# Designing a minibinder for a Streptomyces peptidoglycan-binding protein

A tyrosine on a loop, with leucines close by, marks our site on a peptidoglycan-binding protein from an unclassified Streptomyces. Beside it, helices present a hydrophobic patch bordered by arginines and a glutamate.

The target sequence: MNTGSADRNTIGLGSTGPEVEDLQQRLGQLYLYLGSADGIFTRDVQVALSRFQKARNIPEELGTYGPMTRGALVAETDSSDRDSYAQAAPRGRNR

The starting minibinder, 63 residues long: SEEEKEELEEILDKLIDILVDLMAEKYKIRDSGGSSDDVKKIEKITDIVSDILDYVRELKAEA

Folding the sequences together gives this model.
């Protein structure tokens, strides 16, 4: 069966949306992605994702957020609103 | 200074590389059914490196 229709569901460089925002937050929890969780899949996100995939030995294309990568990332991170802190909030800056 | 920012960025890159290595080792131990004590030790080291990384991020932002 051809899986070509799944290309629209593949998250990678250039993708946008809430799934990318969630990915960024989780990569931030691991300190692999230090930018904003703005929902834009940039090269920085791609690098961070590739590093996670290599560390976890995910058998999916590096830099592409597939279902196996998503499952592994979710298992290693917490999507709790209290702890998903990707916003550039003042961290110890009370000036 | 711009020189300080470049040095701090290089340090950040090295800290992230260390985190990746720690993560890979943690997963290897966990996936093979290894000792939970070994995993906890790696997690403690990971926390320390993460704290250092946060501090370096602040230094870079203020340099």
């Amino acid at each position: 069966m051809n899986t070509g229709s799944a290309d629209r569901n593949t998250i990678g460089l250039g993708s946008t949306g809430p799934e990318v925002e969630d990915l960024q937050q989780r990569l931030g929890q691991l300190y692999l992605y230090l930018g904003s969780a703005d929902g834009i899949f940039t090269r920085d996100v791609q690098v961070a994702l590739s590093r996670f995939q290599k560390a976890r030995n995910i058998p999916e294309e590096l830099g592409t957020y597939g279902p196996m990568t998503r499952g592994a990332l979710v298992a290693e991170t917490d999507s709790s609103d209290r702890d998903s802190y990707a916003q550039a909030a003042p961290r110890g800056r009370n000036r | 200074s711009e020189e300080e920012k470049e040095e701090l960025e290089e340090i950040l890159d090295k800290l992230i590389d260390i985190l990746v290595d720690l993560m890979a080792e943690k997963y290897k131990i966990r996936d093979s059914g290894g000792s939970s004590d070994d995993v906890k030790k790696i997690e403690k080291i990971t926390d320390i490196v993460s704290d250092i990384l946060d501090y370096v991020r602040e230094l870079k932002a203020e340099a």

The binder's first helix runs past target R51, F52, A55, R56 and E76, while its second meets the loop carrying target Y31 and L34. Each variant is made from the best design so far, the incumbent, and judged against it. All structures and binding outcomes here come from computation, not measurement.

## 1. Y27E/E62D

Gain, loss or no change from Y27E/E62D? A large predicted loss, with no reliable model of the complex. Binder Y27 rests against target F52, A55, R56 and E76, whereas E62 has no lasting contact. Glutamate at 27 would remove the ring and bring negative charge near E76, a plausible cause, though the changes are not separated.

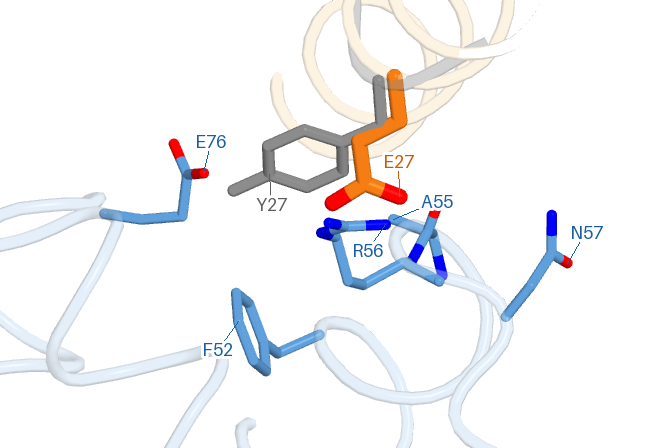
Y27E laid onto the incumbent's pose near target F52, A55, R56 and E76, with the old side chain gray, the new one orange and target residues blue. Each close-up shows one of several predicted models, with close polar atoms joined by dashes; some don't hold up in repeat predictions, and the text doesn't count them.

## 2. M23R/E62W

Is M23R/E62W likely to hurt the interaction? Yes, it is predicted to hurt badly, and the binder cannot be placed with confidence. Binder M23 nestles among target L30, L32, F52 and A55, nonpolar surroundings that probably suit a charged arginine poorly. Position 62 starts outside the interface, but its share is unknown.

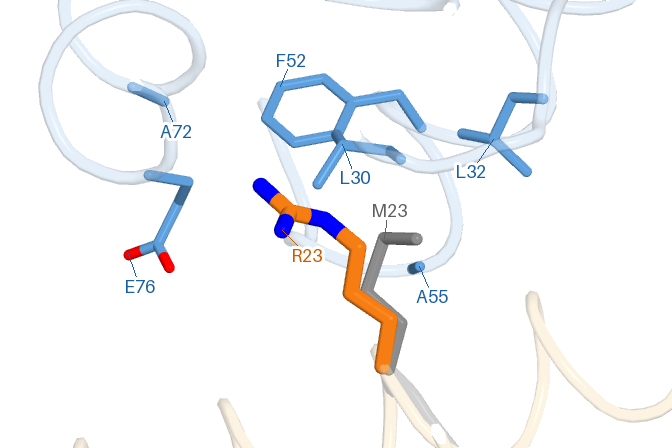
M23R laid onto the incumbent's pose among target L30, L32, F52 and A55.

## 3. D17W/A24M/D31S

Will the target be bound less tightly after D17W/A24M/D31S? Yes, far less tightly in the prediction, which finds no convincing arrangement. Binder D17 and D31 form salt bridges with target R51 and R56, respectively, and neither replacement carries a charge. Binder A24 sits against target A55, where methionine may be too bulky. Any of these could contribute.

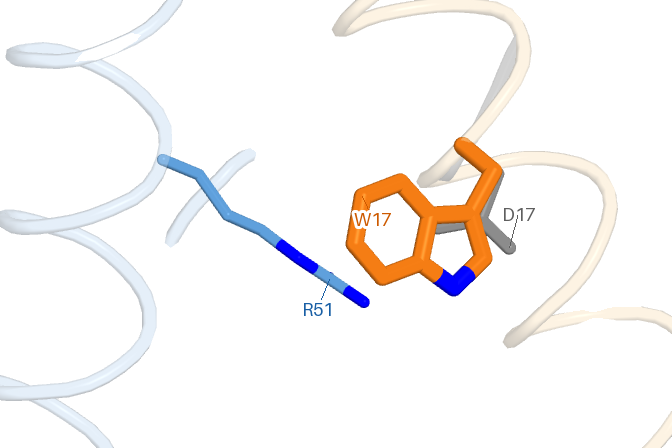
D17W laid onto the incumbent's pose beside target R51.

## 4. D13E/V20A/Y27F

Plainly, does D13E/V20A/Y27F help or harm? It helps predicted binding, and this variant becomes the incumbent. Binder D13 has no stable contact, but the longer E13 reaches target R51 for a salt bridge. Shrinking V20 to alanine gives up packing on R51 and leaves only a graze of target L32 and A55. Binder F27 stays against target A55, R56 and E76, though F52 drops out in this model. The new charge pair is an appealing explanation, but credit belongs to the set.

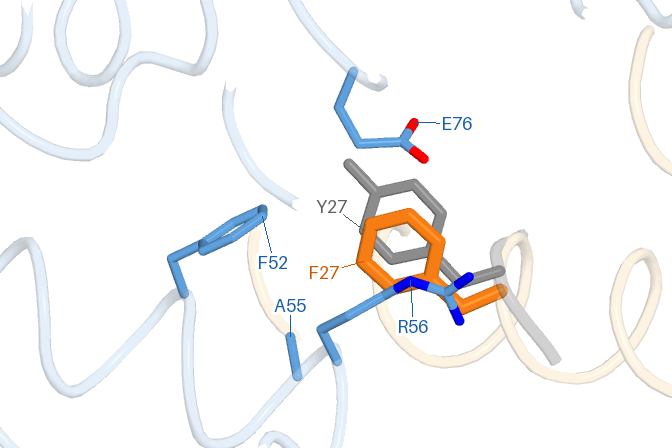
Y27F near target F52, A55, R56 and E76, with the old binder laid onto the new pose.

## 5. I16E/S50N

Is I16E/S50N a stronger binder than the incumbent? No, it is predicted to be far weaker, with no dependable placement. Binder I16 lies against target L32, L34 and R51, and S50 against target Y31. Although glutamate might pair with R51, burying its charge beside leucines is probably costly. The asparagine's effect cannot be separated.

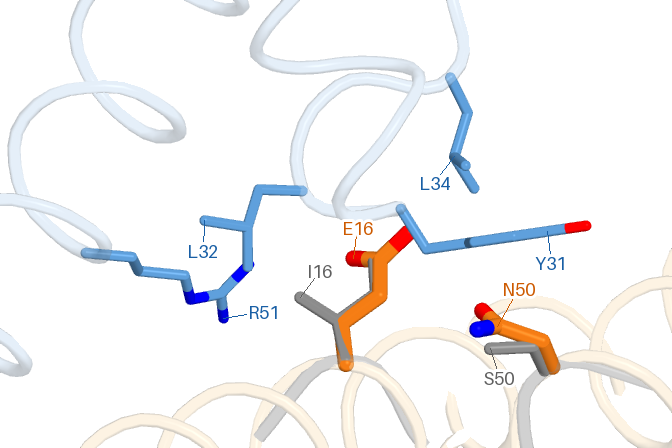
I16E/S50N laid onto the incumbent's pose near target Y31, L32, L34 and R51.

## 6. D31E

Gain, loss or no change from D31E? A large computed loss, leaving the complex uncertain. Binder D31 pairs with target R56, and glutamate offers the same charge on a chain one carbon longer. Charge alone is therefore insufficient, and we can infer that aspartate's reach or geometry matters.

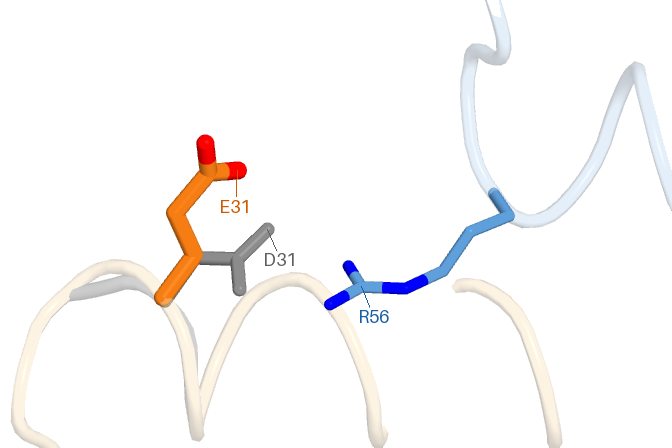
D31E laid onto the incumbent's pose beside target R56.

## 7. R57V

Would you expect R57V to hurt the interaction? Yes, the prediction is that it does. Binder R57 lies along target L34 and hydrogen-bonds to its backbone, while V57 keeps no regular contact. Valine is probably too short to reach the loop, and its branching also tends to disfavor a helix.

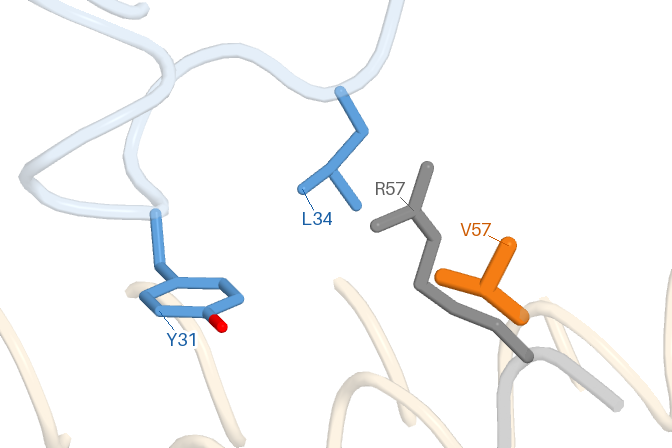
R57V beside target Y31 and L34.

## 8. I16L

Will the target be held less tightly after I16L? Yes, less tightly, as modelled. Binder L16 keeps isoleucine's contacts with target L32 and L34 but loses R51, which binder A20 now touches. These side chains are isomers, so the position of the branch seems to matter.

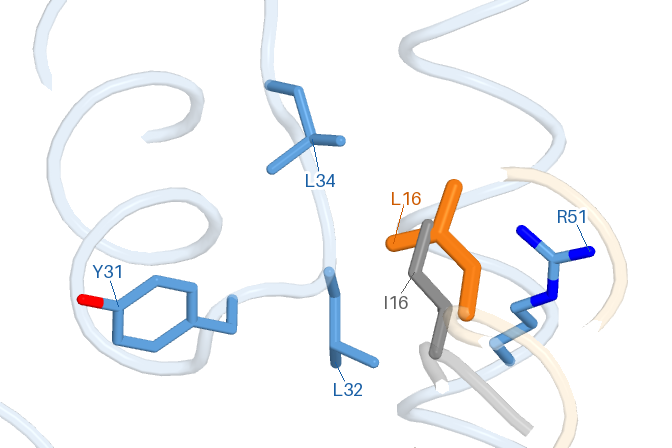
I16L among target Y31, L32, L34 and R51.

## 9. D31M/R57M

Does D31M/R57M help binding or harm it? It does great harm in the prediction, and no trustworthy complex emerges. Methionine can reproduce neither binder D31's salt bridge with target R56 nor binder R57's hydrogen bond to the target L34 backbone. Both positions have already suffered from single changes, so both may contribute.

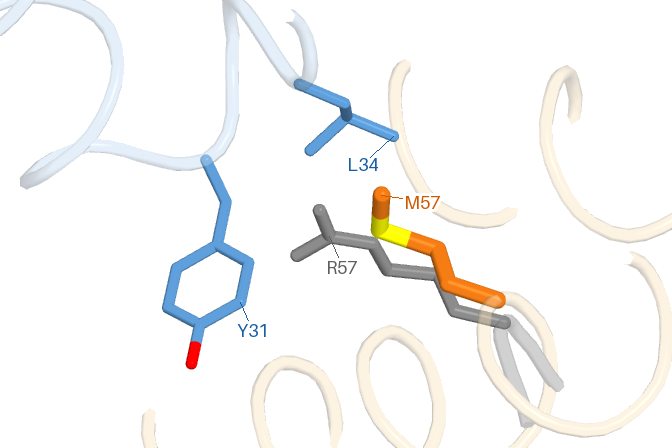
R57M laid onto the incumbent's pose near target Y31 and L34.

## 10. S50R

Is the S50R variant a stronger binder than the incumbent? Yes, it is predicted to be stronger, and it takes over. Binder position 50 touches target Y31 before and after, so the contacts alone do not explain the gain. Arginine's long chain and flat, charged tip may cover the ring better than serine can. Here the credit does go to a single change.

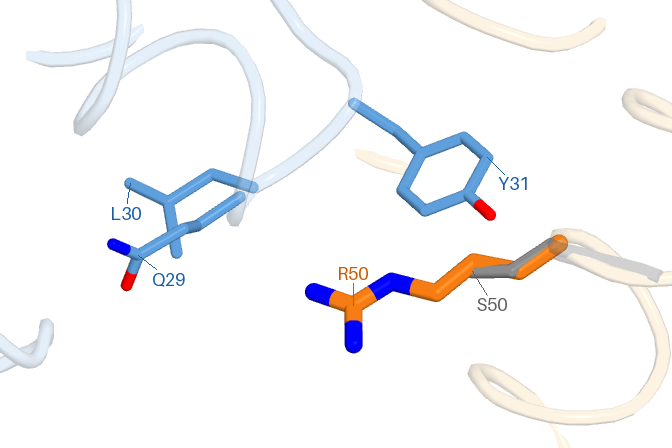
S50R beside target Q29, L30 and Y31.

## 11. I16L/L19S/L53K

Gain, loss or no change from I16L/L19S/L53K? A heavy predicted loss. Binder L16 keeps isoleucine's partners, but positions 19 and 53 stop packing against target Y31. S19 merely brushes target L32, while K53 stays against target L34 and hydrogen-bonds to the Y31 backbone. Binder D54 loses its hold on Y31 too. Uncovering that ring probably outweighs new contacts from binder E13 and A20 to target R51.

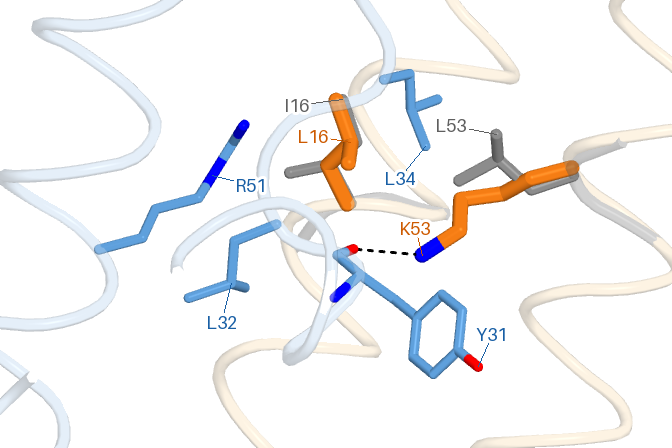
I16L and L53K near target Y31, L32, L34 and R51, with the old binder laid onto the new pose.

## 12. F27Y/R50L

Could you say whether F27Y/R50L is likely to hurt? Yes, it is expected to hurt considerably. Binder Y27 gains a hydrogen bond to target E76 but loses target F52. L50 still meets target Y31, while binder L53 slips off target L34. An added hydrogen bond evidently guarantees nothing, and giving up the beneficial R50 may be part of the cost.

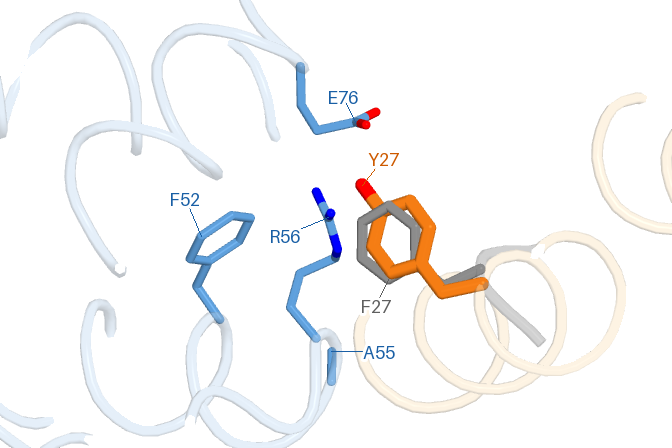
F27Y among target F52, A55, R56 and E76.

## 13. M23L/R57E

Will the target be bound less tightly after M23L/R57E? No, more tightly by prediction, making this the incumbent. Binder L23 retains target F52 and A55 but lacks methionine's reach to L30 and L32. Binder R57, by now only resting against target L34, becomes a glutamate that scarcely reaches it. Thinner contacts do not explain an improvement. The less flexible leucine may be cheaper to hold in place, but neither change is tested alone.

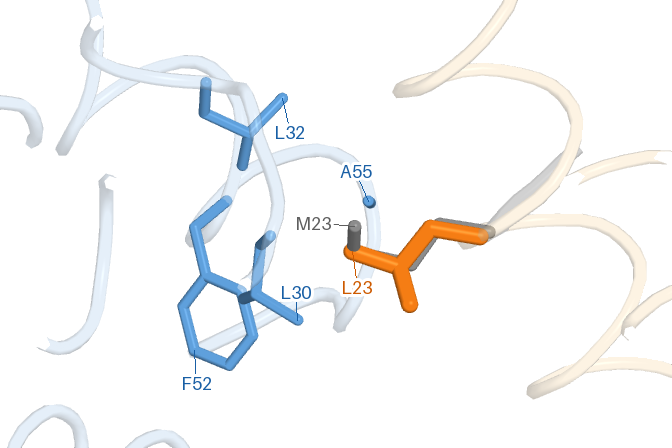
M23L among target L30, L32, F52 and A55.

## 14. L53F/D54E

Put simply, does L53F/D54E help or harm? It harms computed binding severely. Binder F53 still meets target Y31 and L34, and E54 keeps the hydrogen bond to Y31 but no longer lies against it. Meanwhile, binder L23 trades target A55 for L30, suggesting that the larger side chains shift how the binder sits.

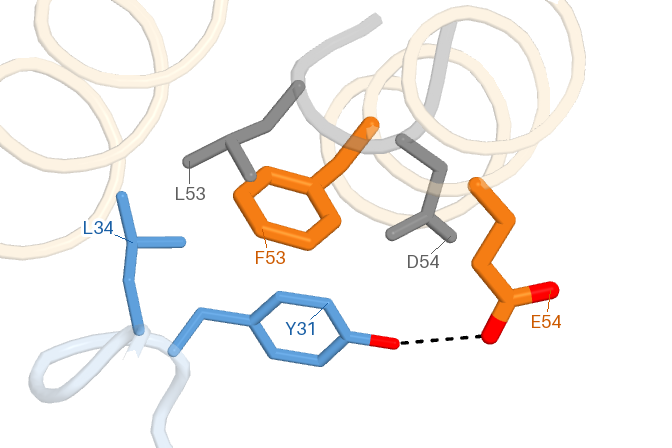
L53F/D54E beside target Y31 and L34.

## 15. I16L/A24V

Is I16L/A24V stronger than the incumbent? No, its predicted binding is much weaker. Binder L16 loses target R51, and binder E13's salt bridge to that arginine also disappears. V24 touches target A55 as alanine does. Its bulk might nudge the helix away, but I16L has already proved costly alone.

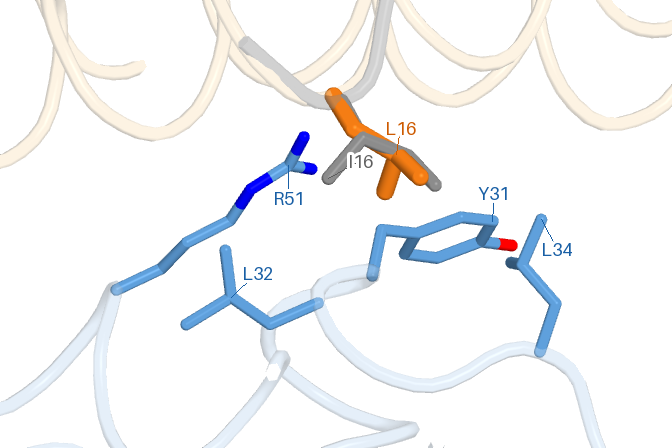
I16L near target Y31, L32, L34 and R51.

## 16. I16V/F27S/R50K

Gain, loss or no change from I16V/F27S/R50K? A steep modelled loss. Binder V16 keeps the same partners, and K50 stays on target Y31 while adding a hydrogen bond to the target Q29 backbone. S27, however, loses target F52 and E76 and only skims A55 and R56. Binder D31's bridge to R56 breaks, although binder K26 now pairs with E76. The missing ring is a likely, unproven cause.

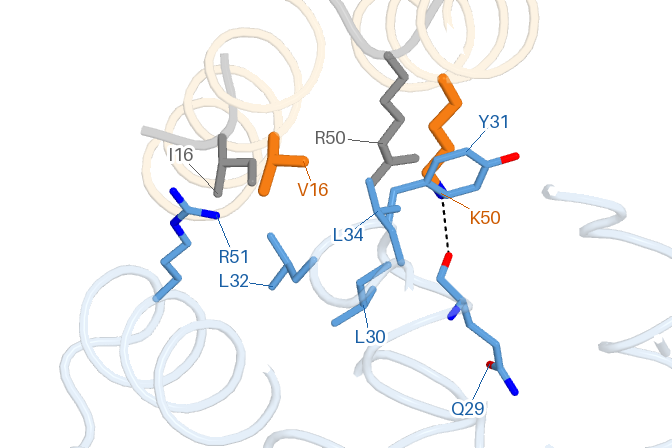
I16V and R50K near target Q29, Y31, L32, L34 and R51.

## 17. I16L

Is I16L likely to hurt the present incumbent? Yes, and this time the predicted damage is large. Binder L16 again loses target R51, and binder L23 parts from target F52. Binder A20 and E57 pick up target R51 and L34, respectively, without rescuing it. A small difference in shape apparently travels along the helix.

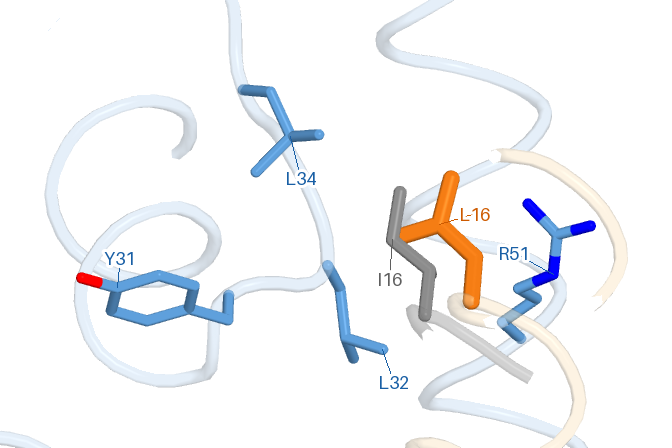
I16L with target Y31, L32, L34 and R51.

## 18. I16L/E57I

Will the target be held less tightly after I16L/E57I? Yes, much less tightly, as computed. Binder I57 makes fuller contact with target L34 than glutamate does, and binder E13 and A20 add contacts to target R51. But L16, while keeping R51, loses target L32, and binder L23 leaves target F52 and A55. Leucine's trouble at 16 thus looks like overall fit more than any particular lost partner.

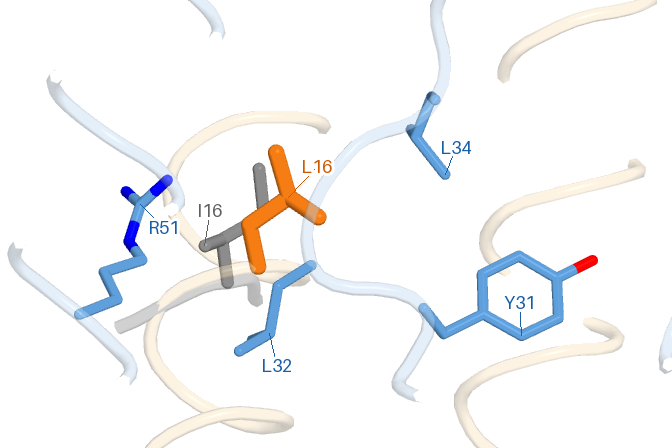
I16L alongside target Y31, L32, L34 and R51.

## 19. I16M/F27Y/L53V

Plainly, does I16M/F27Y/L53V help or harm? It harms predicted binding greatly. Binder M16 loses target R51, and Y27 loses target F52 and A55 while keeping R56 and E76. V53 still touches target Y31 and L34. Poorer packing along the first helix is a reasonable reading, though no change is isolated.

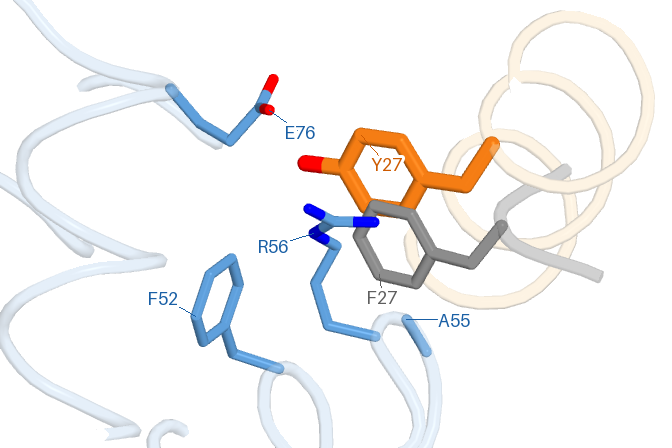
F27Y near target F52, A55, R56 and E76.

## What does this target want?

The best design is variant 13, which carries D13E/V20A/M23L/Y27F/S50R/R57E. Its interface is modelled with confidence, and it is predicted to bind far better than the starting design.

Its sequence: SEEEKEELEEILEKLIDILADLLAEKFKIRDSGGSSDDVKKIEKITDIVRDILDYVEELKAEA

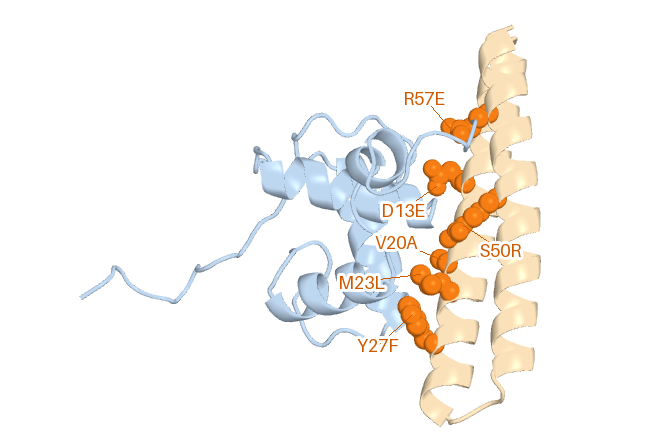
The whole final complex, with the target pale blue, the binder pale orange and side chains that differ from the start as orange spheres.

On the binder's first helix, the predictions favor a hydrophobic stripe with acids at either end. Isoleucine at 16 fits target L32, L34 and R51. Leucine at 23, a small alanine at 24 and phenylalanine at 27 cover the patch around target F52 and A55, though the evidence for these comes from combined changes. Binder E13 and D17 pair with target R51, D31 with target R56, and R30 with target E76.

Around target Y31, the predictions favor arginine over serine at binder position 50, and the best design keeps leucines at 19 and 53 and a hydrogen-bonding aspartate at 54.

They argue against putting charged or small polar side chains into the hydrophobic positions, and against trusting a change because it looks conservative. I16L and D31E each preserve the chemistry, yet each alone lowers predicted binding, so this target appears to ask for shape and length as well as charge and hydrophobicity.